# Fitting a minibinder to an IS110 transposase

The surface we are covering is a stretch of β-sheet, with mostly hydrophobic side chains and charged residues around its rim. It belongs to an IS110 family transposase from Streptomyces, and our binder is a three-helix protein of 64 residues. Every structure and outcome here is a computed prediction, and none has been checked by experiment.

Target sequence: MDVLHERCAGVDISKKDAKVCVRTPTAKRRGSFTTETTTWGSTTNQVLALRDHLLAAEVTLVVIEATSDYWKPFYYLLSEDLAVILVNARQV

Starting binder: GNLEKMLDIQEELESVTRKKAKRLAKATGEDFRKVFKRLLKKIAKSLSGKTFEEIEKFIKELKQ

A model of the two together, with the target as the first chain:
Amino acid sequence: MDVLHERCAGVDISKKDAKVCVRTPTAKRRGSFTTETTTWGSTTNQVLALRDHLLAAEVTLVVIEATSDYWKPFYYLLSEDLAVILVNARQV
Amino acid sequence: GNLEKMLDIQEELESVTRKKAKRLAKATGEDFRKVFKRLLKKIAKSLSGKTFEEIEKFIKELKQ
Repeated sequence: MDVLHERCAGVDISKKDAKVCVRTPTAKRRGSFTTETTTWGSTTNQVLALRDHLLAAEVTLVVIEATSDYWKPFYYLLSEDLAVILVNARQV
Repeated sequence: GNLEKMLDIQEELESVTRKKAKRLAKATGEDFRKVFKRLLKKIAKSLSGKTFEEIEKFIKELKQ
């Protein structure tokens, strides 16, 4: 049973930063998750550091909600190594 | 704002994609991990630009 494939990340992007939530299955209890939220800047170095963080956590799919143009560095840089969904805010 | 909703969509999409990838890998003889990653990236690309409602509808149809 391959529970390691259930590592998930959601990214909520604002003008100032990106709030990244990683939900990880805990080894302590079956069916339980640990949720960690971190904050990352939008500079290239910060987005690449985020990429490395997500890869180290074995995240397979990233979901990004975008309300403006600030999603672009995250989407394009992360998509090189991860599956990324860019979700359109309803009032585009 | 919608971090919990994003995580729910991600978990559901990964789950249905894993089931589809398992069937495809069995049918073609390909490695499951290779099929899963390729299918997940393809689906993620096709869903980008859609609203939460549209993505939820896609997931519901994929479960059928």

Binder helix 1 lies across the target's Cys8, Cys21, Leu61 and Val63. Helix 2 and the following loop run along target residues 83 to 88, and helix 3 meets the target's Val87. We compare each mutant with the parent sequence, the best design up to that point.

## 1. G1S/S48T

G1S/S48T is predicted to be helpful. In the binder's loop, Thr48 keeps serine's hydrogen bonds to the backbone of target Val84 and Leu86, and also reaches target Tyr75. Ser1 loses glycine's backbone hydrogen bond to target Asp12. Threonine's extra methyl is the likelier benefit, though neither mutation appears alone. Both carry forward.

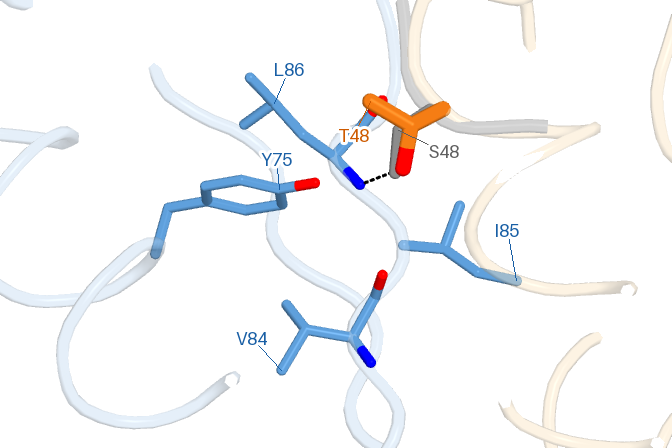
S48T beside target Tyr75, Val84 and Leu86, with the old side chain gray, the new one orange and target residues blue. The close-ups each come from a single predicted structure, whose polar contacts are dashed; some don't hold up in repeat predictions, and the text doesn't count them.

## 2. K50S/T51E/F52E

With K50S/T51E/F52E, predicted binding is reduced. Binder position 50 keeps its backbone bond to target Asn88, and position 51 stays peripheral. But helix 3 trades Phe52, which rests against target Glu65 and Val87, for a negative charge near Glu65. Repulsion and lost packing plausibly contribute, and we keep the parent sequence.

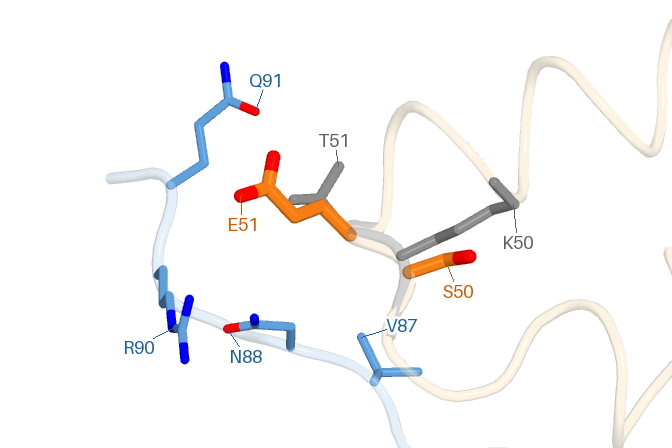
K50S and T51E near target Val87, Asn88 and Arg90.

## 3. L7V/L13Q/R33I

L7V/L13Q/R33I is expected to be a much weaker binder and is dropped. In the parent's first helix, Leu7 covers target Cys8, Ala9, Cys21 and Arg23, and Leu13 touches target Leu61; binder Arg33 has no steady partner. Shortening one leucine and making the other polar may undermine this face, but the mutant cannot be placed reliably enough to tell.

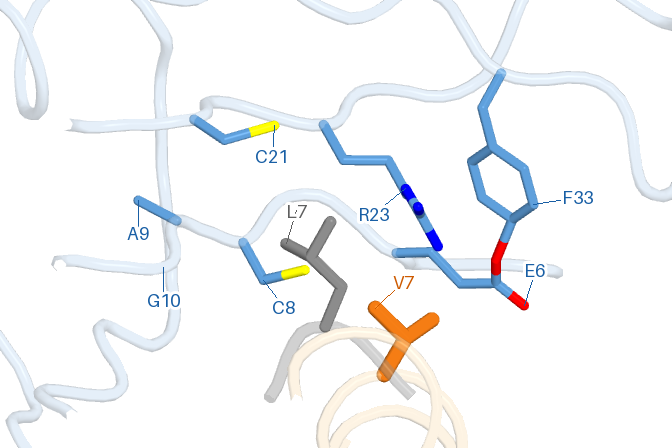
L7V with target Cys8, Ala9, Cys21 and Arg23.

## 4. K41R

K41R is predicted to be harmless, with no clear gain. On binder helix 2, arginine stays against target Ala83, gives up target Leu82, and hydrogen-bonds to the backbone of target Ser79 and Asp81. Exposed hydrogen bonds compete with water, which may explain the tie. The parent sequence stands.

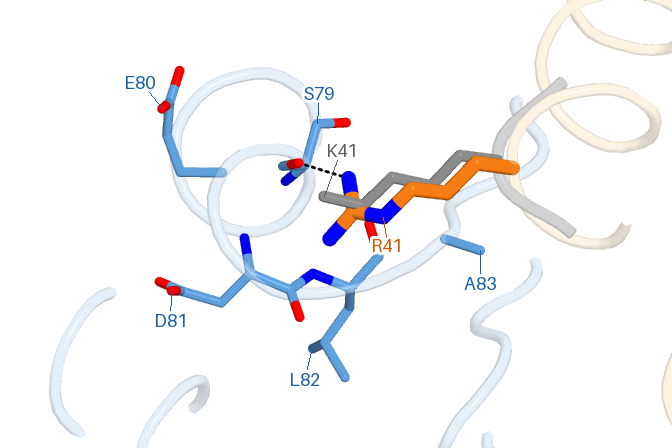
K41R beside target Ser79, Asp81, Leu82 and Ala83.

## 5. R33Y/L47F/T48V/F52Y

R33Y/L47F/T48V/F52Y is predicted to be very harmful, and we discard it. Binder Val48 preserves threonine's packing but has no hydroxyl, and the hydrogen bonds to the target strand vanish. Elsewhere on the binder, Phe47 still touches target Ile85, Tyr33 grazes target Thr60, and Tyr52 gains a bond to target Glu65. The hydroxyl is one suspect among four changes.

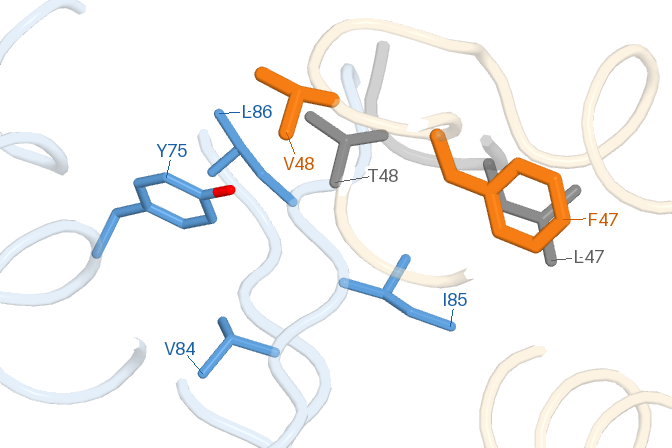
T48V and L47F along target Tyr75, Val84, Ile85 and Leu86.

## 6. Q10R/E11D/E12D/T48S

Q10R/E11D/E12D/T48S reduces predicted binding and is set aside. Binder Arg10 loses glutamine's contact with target Val63 and its bond to the backbone of target Arg7. Binder Asp11, perhaps too short, forfeits the salt bridge with target Arg23, while position 12 remains unengaged. Returning to Ser48 gives up target Tyr75.

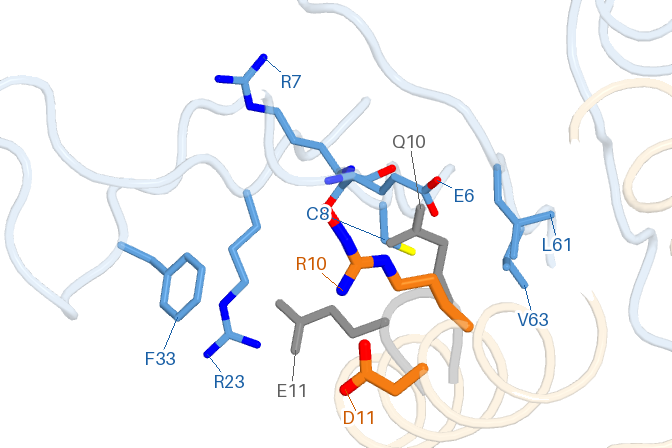
Q10R and E11D near target Arg7, Cys8, Arg23, Leu61 and Val63.

## 7. I55E

For I55E, predicted binding is sharply reduced. Ile55, in binder helix 3, leans on target Val87, whereas glutamate only brushes Val87 and neighbouring Ile85. This single mutation suggests that a charge is costly beside these hydrophobic side chains. Isoleucine stays.

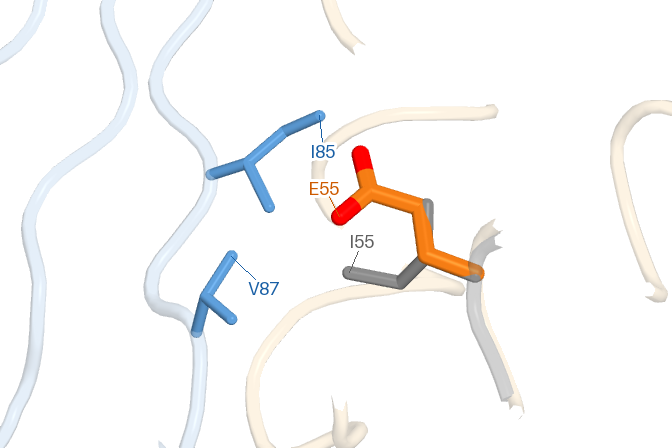
I55E facing target Ile85 and Val87.

## 8. N2H/L40N

We expect a weaker binder from N2H/L40N. Binder His2 reproduces asparagine's contacts with target Glu65. On helix 2, Asn40 gains a bond to the backbone of target Thr60 but loses leucine's packing against Thr60 and Leu61. That looks like a poor exchange, and neither mutation is kept.

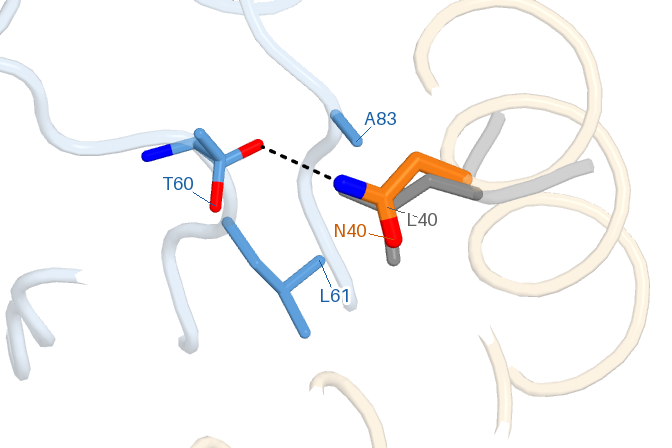
L40N against target Thr60, Leu61 and Ala83.

## 9. Q10N/E14M/A44D/L47W

Q10N/E14M/A44D/L47W is predicted to be strongly harmful and goes no further. Binder Asn10 and Asp44 find new hydrogen bonds, but Asp44 abandons alanine's snug contact with target Ala83 and Ile85. Binder Trp47 hardly reaches Ile85, and Met14 swaps its bonds to target Thr60 and Leu61 for broader packing. Charge and bulk may be dislodging helix 2.

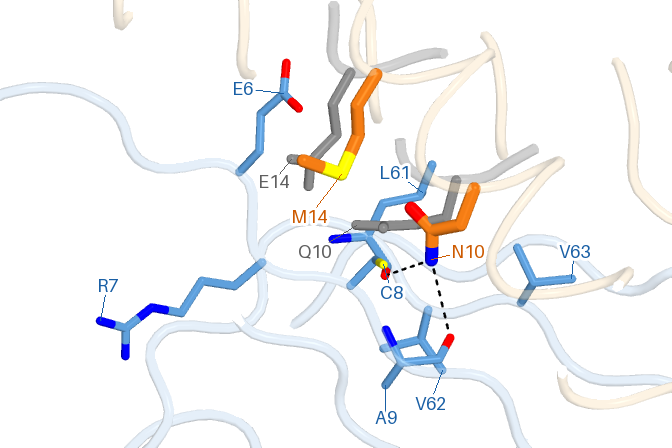
Q10N and E14M near target Glu6, Cys8, Leu61 and Val63.

## 10. K50P

With K50P, predicted binding is greatly reduced. The binder's backbone bond to target Asn88 survives, yet binder Thr48 loses both its packing and its hydrogen bond with target Leu86. Proline's constrained backbone probably reshapes the loop, so we retain lysine.

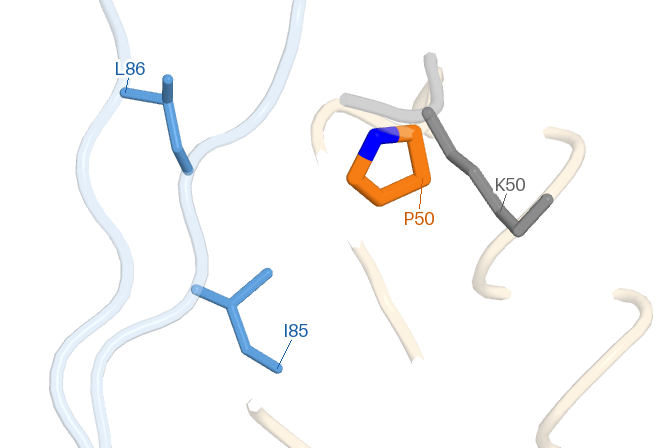
K50P near target Ile85 and Leu86.

## 11. E4L/E14D/F52N

E4L/E14D/F52N is expected to be a weaker binder, leaving the parent sequence in place. Binder Leu4 makes no steady contact. Binder Asp14 keeps the bond to target Thr60 and the like charge near target Glu6, but loses target Leu61. Binder Asn52 only skims target Val87, where phenylalanine packed. Both shorter side chains may leave gaps.

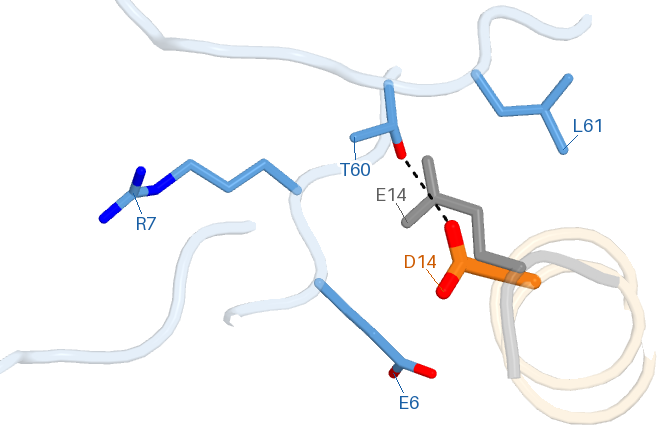
E14D among target Glu6, Thr60 and Leu61.

## 12. L3F

L3F improves predicted binding. At the start of binder helix 1, leucine covers target Gly10, Asp12 and Cys21; phenylalanine adds Val11 and Lys19. Glycine has no side chain, so it likely leaves a shallow hollow that a flat ring fills better. This mutant becomes the parent sequence.

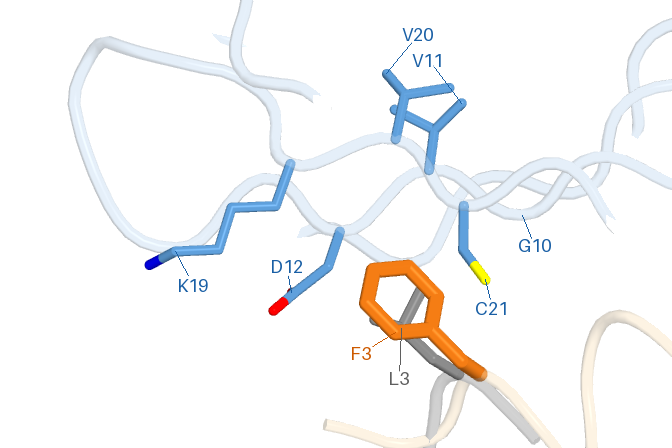
L3F over target Gly10, Val11, Asp12, Lys19 and Cys21.

## 13. E11T/E14Q/K41R

E11T/E14Q/K41R is predicted to be helpful, and all three carry forward. Binder Thr11 replaces the salt bridge to target Arg23 with a hydrogen bond. Binder Gln14 keeps target Thr60 and Leu61 and, now uncharged, settles against target Glu6. Binder Arg41 bonds to the backbone of target Asp81. Since K41R alone made little difference earlier, helix 1 is the likelier source.

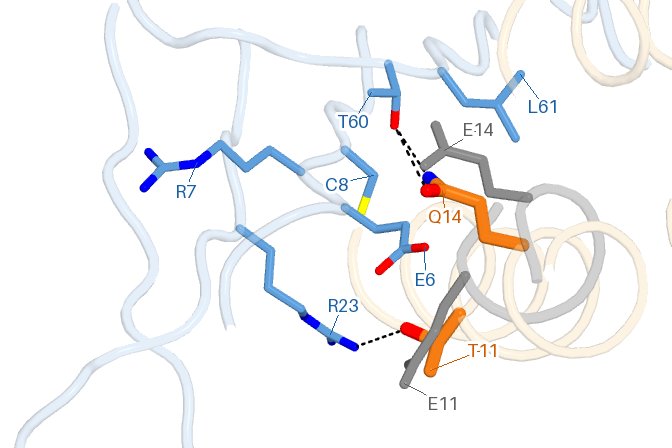
E14Q and E11T with target Glu6, Arg23, Thr60 and Leu61.

## 14. A27K/F36Y/E53K

A27K/F36Y/E53K is expected to be a stronger binder and becomes our parent sequence. Neither new lysine touches the target steadily. On binder helix 2, Tyr36 contacts and hydrogen-bonds to target Glu6, where phenylalanine had no lasting partner. The hydroxyl may help, though we cannot separate it from the added positive charge.

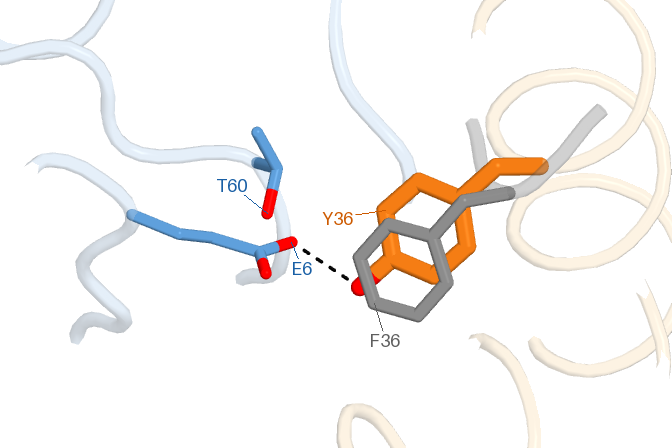
F36Y beside target Glu6 and Thr60.

## 15. Q10A/L24E/K57E/F58H

Under Q10A/L24E/K57E/F58H, predicted binding is improved, and we adopt the set. Binder Ala10 still touches target Cys8 and Leu61 but sheds glutamine's backbone hydrogen bonds, and binder Tyr36 loses its bond to target Glu6. The other three positions lie off the interface. Alanine favors helices, but the contacts do not explain this gain.

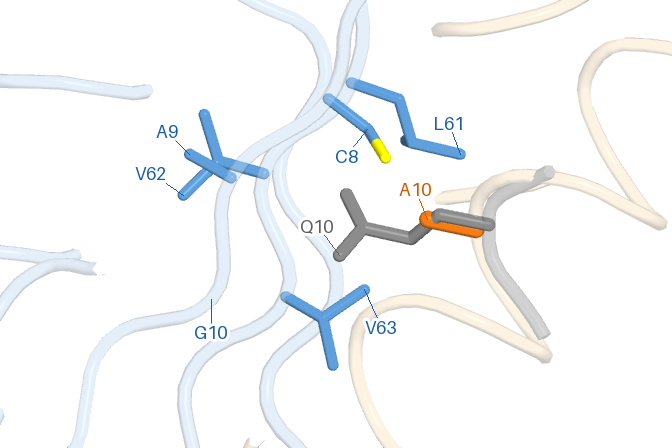
Q10A over target Cys8, Leu61, Val62 and Val63.

## 16. F3W

F3W is predicted to be harmful. Tryptophan covers much the same patch as binder Phe3 but loses target Val11, while binder Leu7 slips off target Cys21. The double ring may be too large for this hollow, so phenylalanine stays.

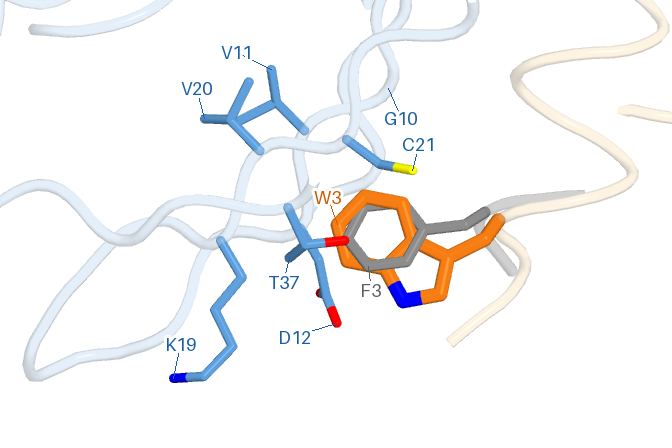
F3W over target Gly10, Val11, Asp12, Lys19 and Cys21.

## What this target wants

The best design is mutant 15, with a confidently modelled interface and predicted binding far above the start.

Final binder: SNFEKMLDIATELQSVTRKKAKREAKKTGEDFRKVYKRLLRKIAKSLTGKTFKEIEEHIKELKQ

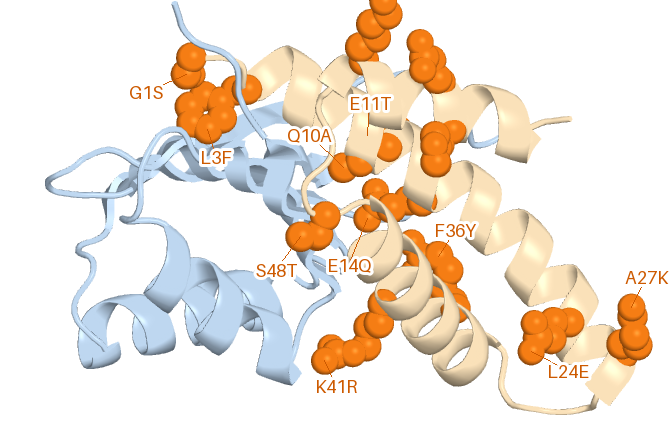
The final complex, with the target pale blue, the binder pale orange and side chains that differ from the start as orange spheres.

The predictions favor well-fitted hydrophobic side chains over the sheet. Single mutations make the clearest case: phenylalanine at binder position 3, rather than leucine or tryptophan, and isoleucine rather than glutamate at 55. Combined mutations suggest keeping the binder's Leu7, Leu13, Leu40, Ala44, Leu47 and Phe52, and show that alanine suffices at 10.

Along the target strand from Val84 to Asn88, they favor a loop that pairs with the backbone, with binder Thr48 offering both hydroxyl and methyl. At the rim, neutral polar binder residues fit: Thr11 by target Arg23, and Gln14 and Tyr36 by target Glu6 and Thr60. They disfavor proline at binder position 50 and, more tentatively, negative charge beside target Glu65 or trading hydrophobic packing for extra hydrogen bonds.